Tuning a nanobody against the toxin YoeB

The target is YoeB from Shigella flexneri: MKLIWSEESWDDYLYWQETDKRIVKKINELIKDTRRTPFEGKGKPEPLKHNLSGFWSRRITEEHRLVYAVTDDSLLIAACRYHY

The starting nanobody is: EVQLVESGGGLVQPGGSLRLSCAASGFTISDFSMSWVRQAPGKGLEWIGRINRKGSTYYNPSLESLVTISRDNSKNTLYLQMNSLRAEDTATYYCAREILFLLEDSTRIYIVVWGQGTTVTVSS

The two are predicted to dock like this:
């Protein structure tokens, strides 16, 4: 399964690399768990609706979410900062 | 409550200029990628361009010479400057919060939040 970042999520990830490595570790854990079980597991995965239908959200912290979609061969990371 | 409100539309003569504004509330615009899109009467959506979190701008190549996107973070407001307007630029203009994926052979743009739109009419 390929891991594909949006322009926004890559900037989010780099932001965390520079500001809070504990958040980076949590994001990495969630991505690993998502690749194993895309719709269940850590971070209370919930589907998003409306304009982001087809995307899912896992909790990184109370303020921040991992937003992602799964295709046949890829995990698309849409965002990993702020609440969508 | 997240909201985007466009303003500044109206009637303008061909060759004229117009600056559209988009006031954001419920979020800080510099924390997200923002874009302008338009829809001419009876047509599909046309992407105009974007400004990313760092302030870098990217434009639809067909419009690049005619438009400029900027923002004022102290007013939480996005702008679209349009110059040398033509009748074909008649449309409803929307600001949006977007997510962009650059794939190997395609570009995917997802619109997270829309404004209500402001109408620009270019006519004599």
């Amino acid at each position: 399964m390929k891991l594909i970042w949006s322009e926004e999520s890559w900037d989010d990830y780099l932001y965390w690399q520079e500001t809070d490595k504990r958040i980076v570790k949590k994001i990495n854990e969630l991505i690993k768990d998502t690749r194993r079980t895309p719709f269940e597991g850590k971070g209370k995965p919930e589907p998003l609706k409306h304009n982001l239908s087809g995307f899912w959200s896992r909790r990184i912290t109370e303020e921040h979410r991992l937003v992602y979609a799964v295709t046949d061969d890829s995990l698309l990371i849409a965002a990993c900062r702020y609440h969508y | 409550e997240v909201q985007l409100v466009e303003s500044g539309g109206g009637l303008v003569q061909p060759g004229g200029s117009l600056r559209l504004s988009c006031a954001a509330s419920g979020f800080t615009i510099s924390d997200f990628s923002m874009s302008w899109v338009r829809q001419a009467p009876g047509k599909g959506l046309e992407w105009i361009g974007r400004i990313n979190r760092k302030g870098s701008t990217y434009y639809n190549p067909s419009l690049e010479s005619l438009v400029t996107i900027s923002r004022d973070n102290s007013k939480n407001t996005l702008y679209l400057q349009m110059n040398s307007l033509r009748a074909e630029d008649t449309a409803t203009y929307y600001c949006a919060r977007e997510i962009l994926f650059l794939l190997e052979d395609s570009t995917r743009i997802y619109i997270v939040v829309w404004g209500q739109g402001t109408t620009v009419t270019v006519s004599s």

The site has an acidic helix carrying target E7, E8, D11 and D12, a hydrophobic patch on the strands around I4, W5 and L76 to A78, and aromatic loop residues F55, Y82 and Y84. All structures and outcomes here are computed, so experiments might show something different.

Residues are numbered sequentially along each chain, without an antibody numbering scheme. Each step mutates the parent sequence, meaning the best nanobody so far.

Step 1, D to N at position 31 in CDR1, is predicted to be deleterious, though with some doubt. Both side chains lie against target Y82 and hydrogen bond to it, so the contacts offer no clear explanation. The mutation is dropped.

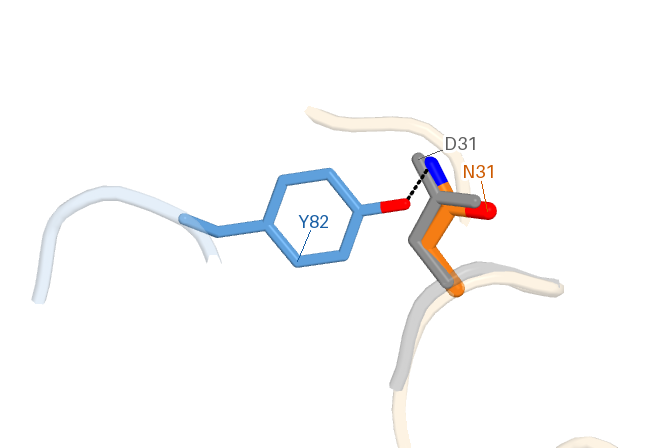
D to N at position 31 beside target Y82, with the old side chain gray, the new one orange and the target blue. Here and below, any dashes link polar atoms that lie close in one sampled model; only those that persist from model to model count as bonds in the text.

Step 2 makes two CDR3 mutations, E to T at position 98 and Y to F at position 110, and is predicted to improve binding slightly. Position 98 still only grazes target E8, and the ring at 110 stays against target F55. Removing a negative charge near the acidic helix may help, but the two effects are not separated. Both mutations enter the parent sequence.

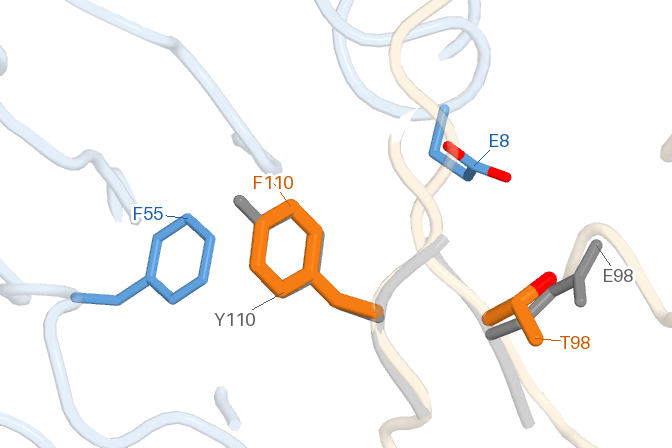
E to T at position 98 and Y to F at position 110, with target E8 and F55.

Step 3, V to T at position 112, is predicted to be neutral. Threonine, similar in shape to valine, keeps the backbone hydrogen bond to target N51 and the contact with target Y84. It also reaches target L52, while packing against target E7 is lost elsewhere. The valine stays.

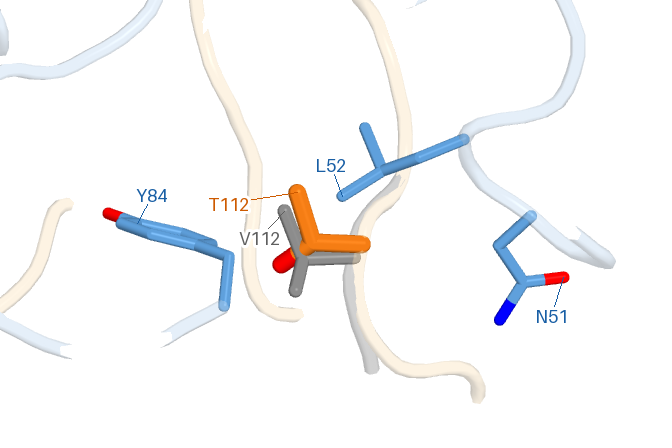
V to T at position 112, with target N51, L52 and Y84.

Step 4 pairs S to Y at position 33 with R to L at position 53, leaving predicted binding about the same. The tyrosine extends from target E8 to E7 and D11, hydrogen bonding to D11, while the leucine gives up a salt bridge to target D12. Gain and loss may cancel, and neither mutation is kept.

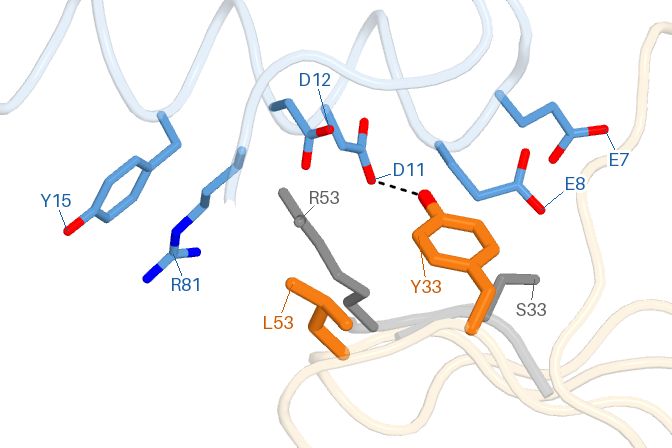
S to Y at position 33 and R to L at position 53, with target E7, E8, D11, D12 and R81.

In step 5, S to G at position 33 and F to Y at position 110 are together predicted to be neutral. Glycine loses most of the contact with target E8, and either ring rests on target F55. New hydrogen bonds from binder N52 and Y58 to target E7 may compensate for lost packing. The parent sequence stands.

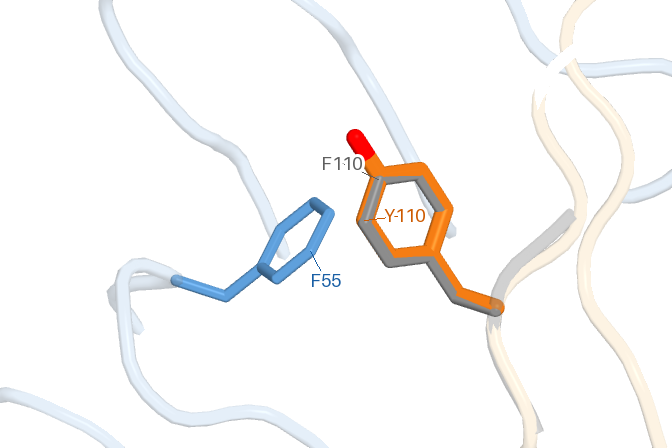
F to Y at position 110, with target F55.

Step 6 combines F to Y at position 110 with V to T at position 112, and predicted stability hardly moves. The added hydroxyls find no hydrogen bond partner on the target. As in step 3, contact is gained at target L52 and lost at target E7. Both are set aside.

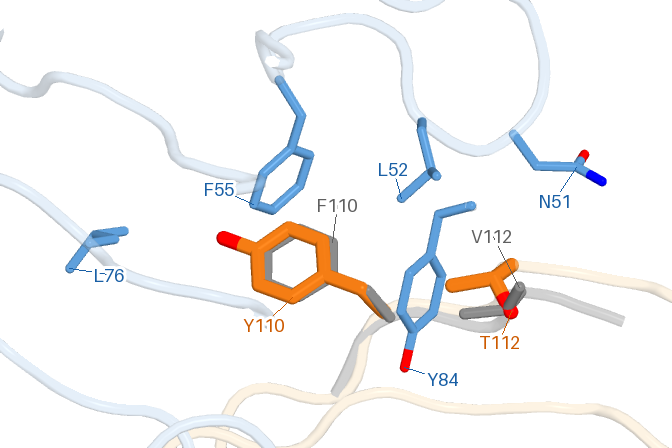
F to Y at position 110 and V to T at position 112, with target N51, L52, F55 and Y84.

Step 7 brings R to Y at position 50, L to W at position 103 and V to T at position 113, a set predicted to be neutral. The tyrosine trades a salt bridge with target E7 for a hydrogen bond, the larger tryptophan covers target L76 as well as I4, and the threonine makes no lasting contact. None is retained.

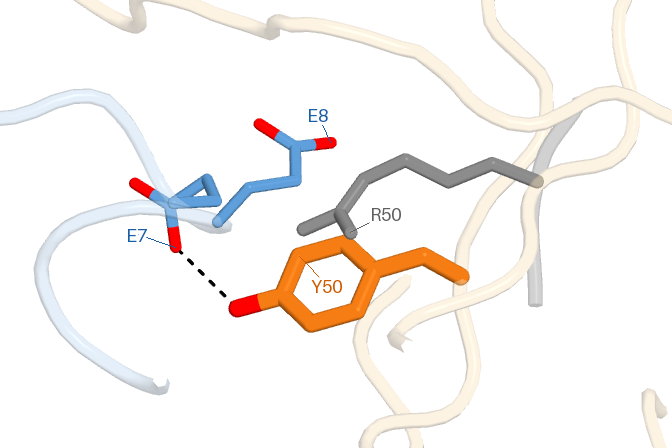
R to Y at position 50, with target E7 and E8.

Step 8 brings R to Y at position 53, T to K at position 98 and L to Y at position 102, and is predicted to destabilize the complex severely. In the parent sequence, binder R53 forms a salt bridge with target D12 and binder L102 leans on target E7. The mutant cannot be placed reliably, so its contacts are unknown and no single mutation can be blamed. All are discarded.

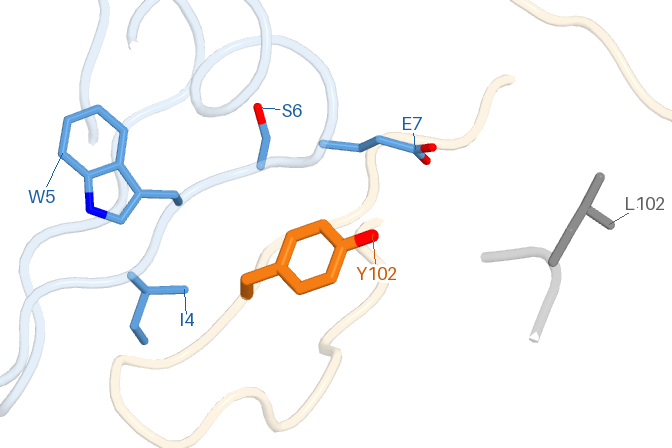
L to Y at position 102 near target I4, W5, S6 and E7, with the old binder laid onto the new pose.

Step 9, L to A at position 100, has little predicted effect on binding. Alanine loses the packing against target E7, but the hydrogen bonds to target E7 and E8 survive, since they come from the binder's backbone. That suggests the main chain matters most here. The leucine remains.

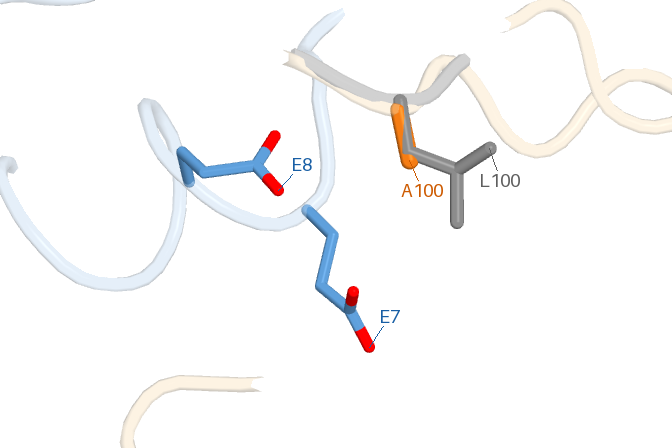
L to A at position 100, with target E7 and E8.

In step 10, D to N at position 31, S to I at position 56 and F to Y at position 110 are jointly predicted to be neutral. Positions 31 and 110 keep their contacts with target Y82 and F55, respectively, and position 56 has no persistent partner before or after. Nothing carries forward.

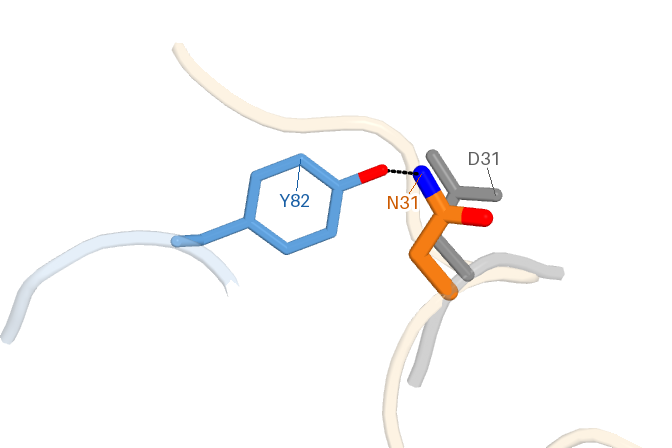
D to N at position 31, with target Y82.

Step 11, F to M at position 110, is predicted to neither improve nor impair binding. Flexible methionine holds on to target F55 and adds target L52, so an aromatic ring seems dispensable here. The parent sequence keeps phenylalanine.

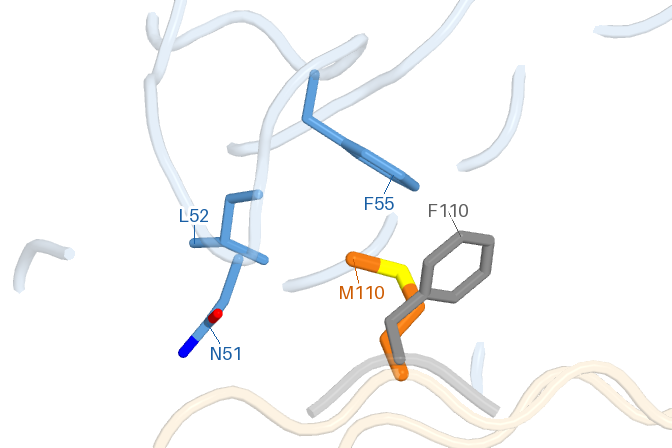
F to M at position 110, with target N51, L52 and F55.

Step 12 pairs F to M at position 101 with L to N at position 102 and is predicted to impair binding. Binder F101 spans target I4, W5, S6, F55, L76, I77 and A78, whereas methionine misses F55, I77 and A78. The asparagine swaps packing on target E7 for a hydrogen bond. Poorer coverage of the hydrophobic patch is a plausible cause, and the pair is dropped.

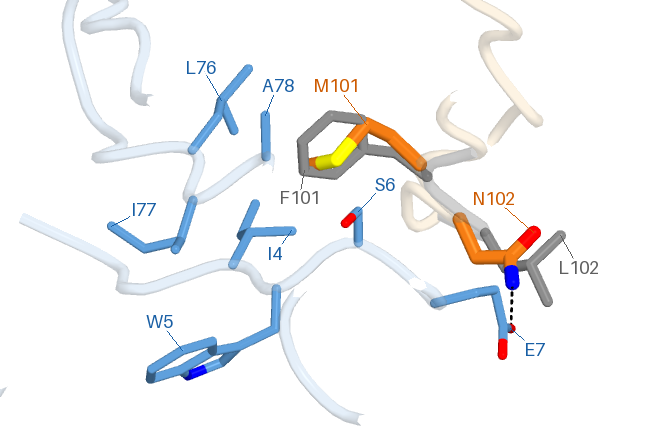
F to M at position 101 and L to N at position 102, with target I4 to E7 and L76 to A78.

Step 13, D to N at position 31, is predicted to be slightly beneficial. Asparagine rests on target Y82 without the earlier hydrogen bond. Elsewhere, binder T98 gains a hydrogen bond to target E8, and binder R53 exchanges its salt bridge to target D12 for contact with target Y15. The contacts do not clearly explain the contrast with step 1, though the sequence background now differs. N31 joins the parent sequence.

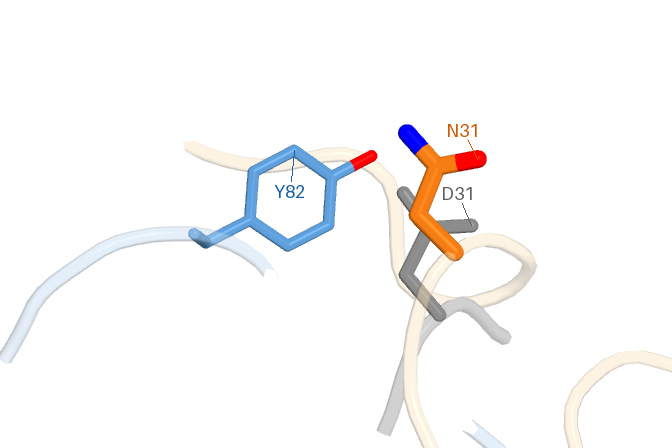
D to N at position 31, next to target Y82.

Step 14, L to N at position 102 with T to P at position 107, is predicted to be neutral. Asparagine again hydrogen bonds to target E7, and neither residue at 107 engages the target steadily. This points to the loss of binder F101 as the likelier problem in step 12. Neither mutation is adopted.

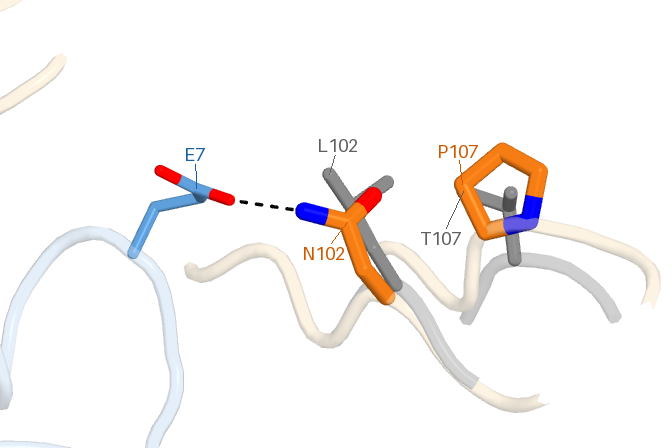
L to N at position 102 and T to P at position 107, with target E7.

Step 15 combines L to S at position 100, L to H at position 102 and V to M at position 112, and is predicted to stabilize the complex. Serine preserves the backbone hydrogen bonds to target E7 and E8, and histidine replaces packing on E7 with a hydrogen bond. Methionine loses the backbone bond to target N51 but touches target F55 as well as Y84. Polar groups may suit the acidic helix, and a longer nonpolar chain the aromatic loops, but the credit cannot be divided. All three enter the parent sequence.

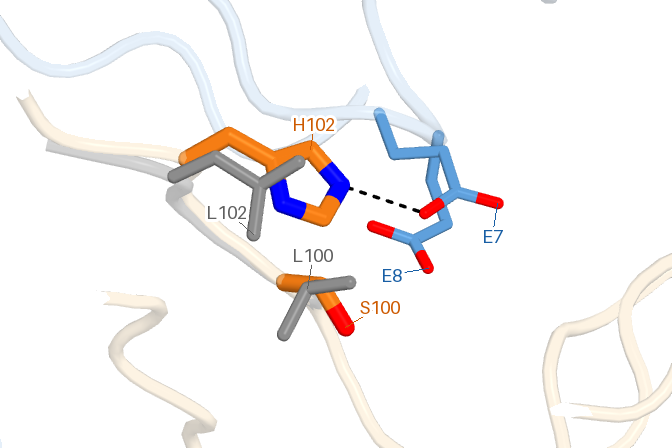
L to S at position 100 and L to H at position 102, with target E7 and E8.

In step 16, S to Y at position 100, T to P at position 107 and F to Y at position 110 leave predicted binding about level. Position 100 keeps its backbone bonds, and 107 still lacks a steady partner. Binder Y110 adds target L76 to S53 and F55, while binder H102 loses its bond to target E7. The parent sequence is unchanged.

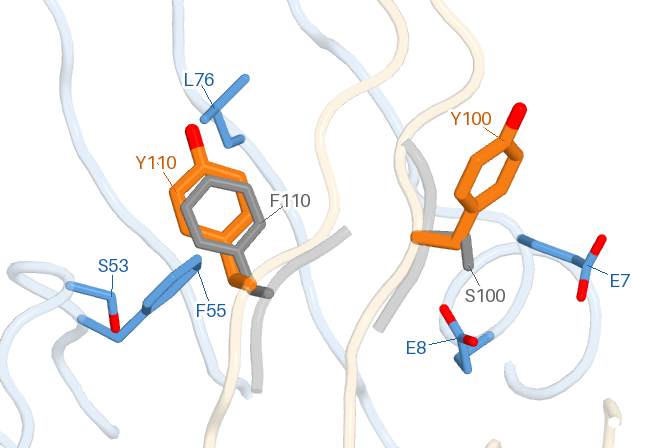
S to Y at position 100 and F to Y at position 110, with target E7, E8, S53, F55 and L76.

The best design carries the mutations from steps 2, 13 and 15, and is predicted to bind far better than the starting nanobody: EVQLVESGGGLVQPGGSLRLSCAASGFTISNFSMSWVRQAPGKGLEWIGRINRKGSTYYNPSLESLVTISRDNSKNTLYLQMNSLRAEDTATYYCARTISFHLEDSTRIFIMVWGQGTTVTVSS

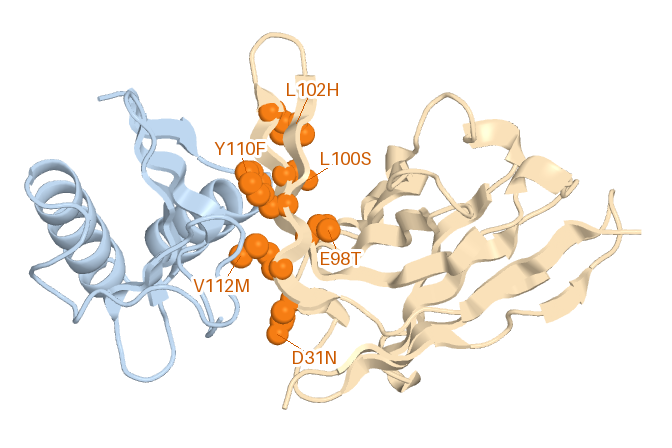
The final complex, with the target pale blue, the binder pale orange and side chains that differ from the start as orange spheres.

Against this target, the predictions favor phenylalanine at binder position 101, spread over the hydrophobic strands. Beside it, position 100 holds target E7 and E8 through its backbone and accepts small or large side chains. Along the acidic helix, the favored design presents hydrogen bond donors and positive charges: binder S33 meets target E8, binder R50, N52 and H102 meet target E7, and binder R53 pairs with target D12. Binder positions 31 and 98 are uncharged, though the evidence for that preference is modest.

At the aromatic loops, the predictions favor mostly nonpolar packing, with binder F32 on target Y82 and Y84 and binder M112 on target F55 and Y84. Phenylalanine, tyrosine or methionine can cover target F55 from position 110. Extra bulk or contacts alone often bring no predicted gain. The changes to avoid are giving up the ring at 101 and combining tyrosines at 53 and 102 with lysine at 98.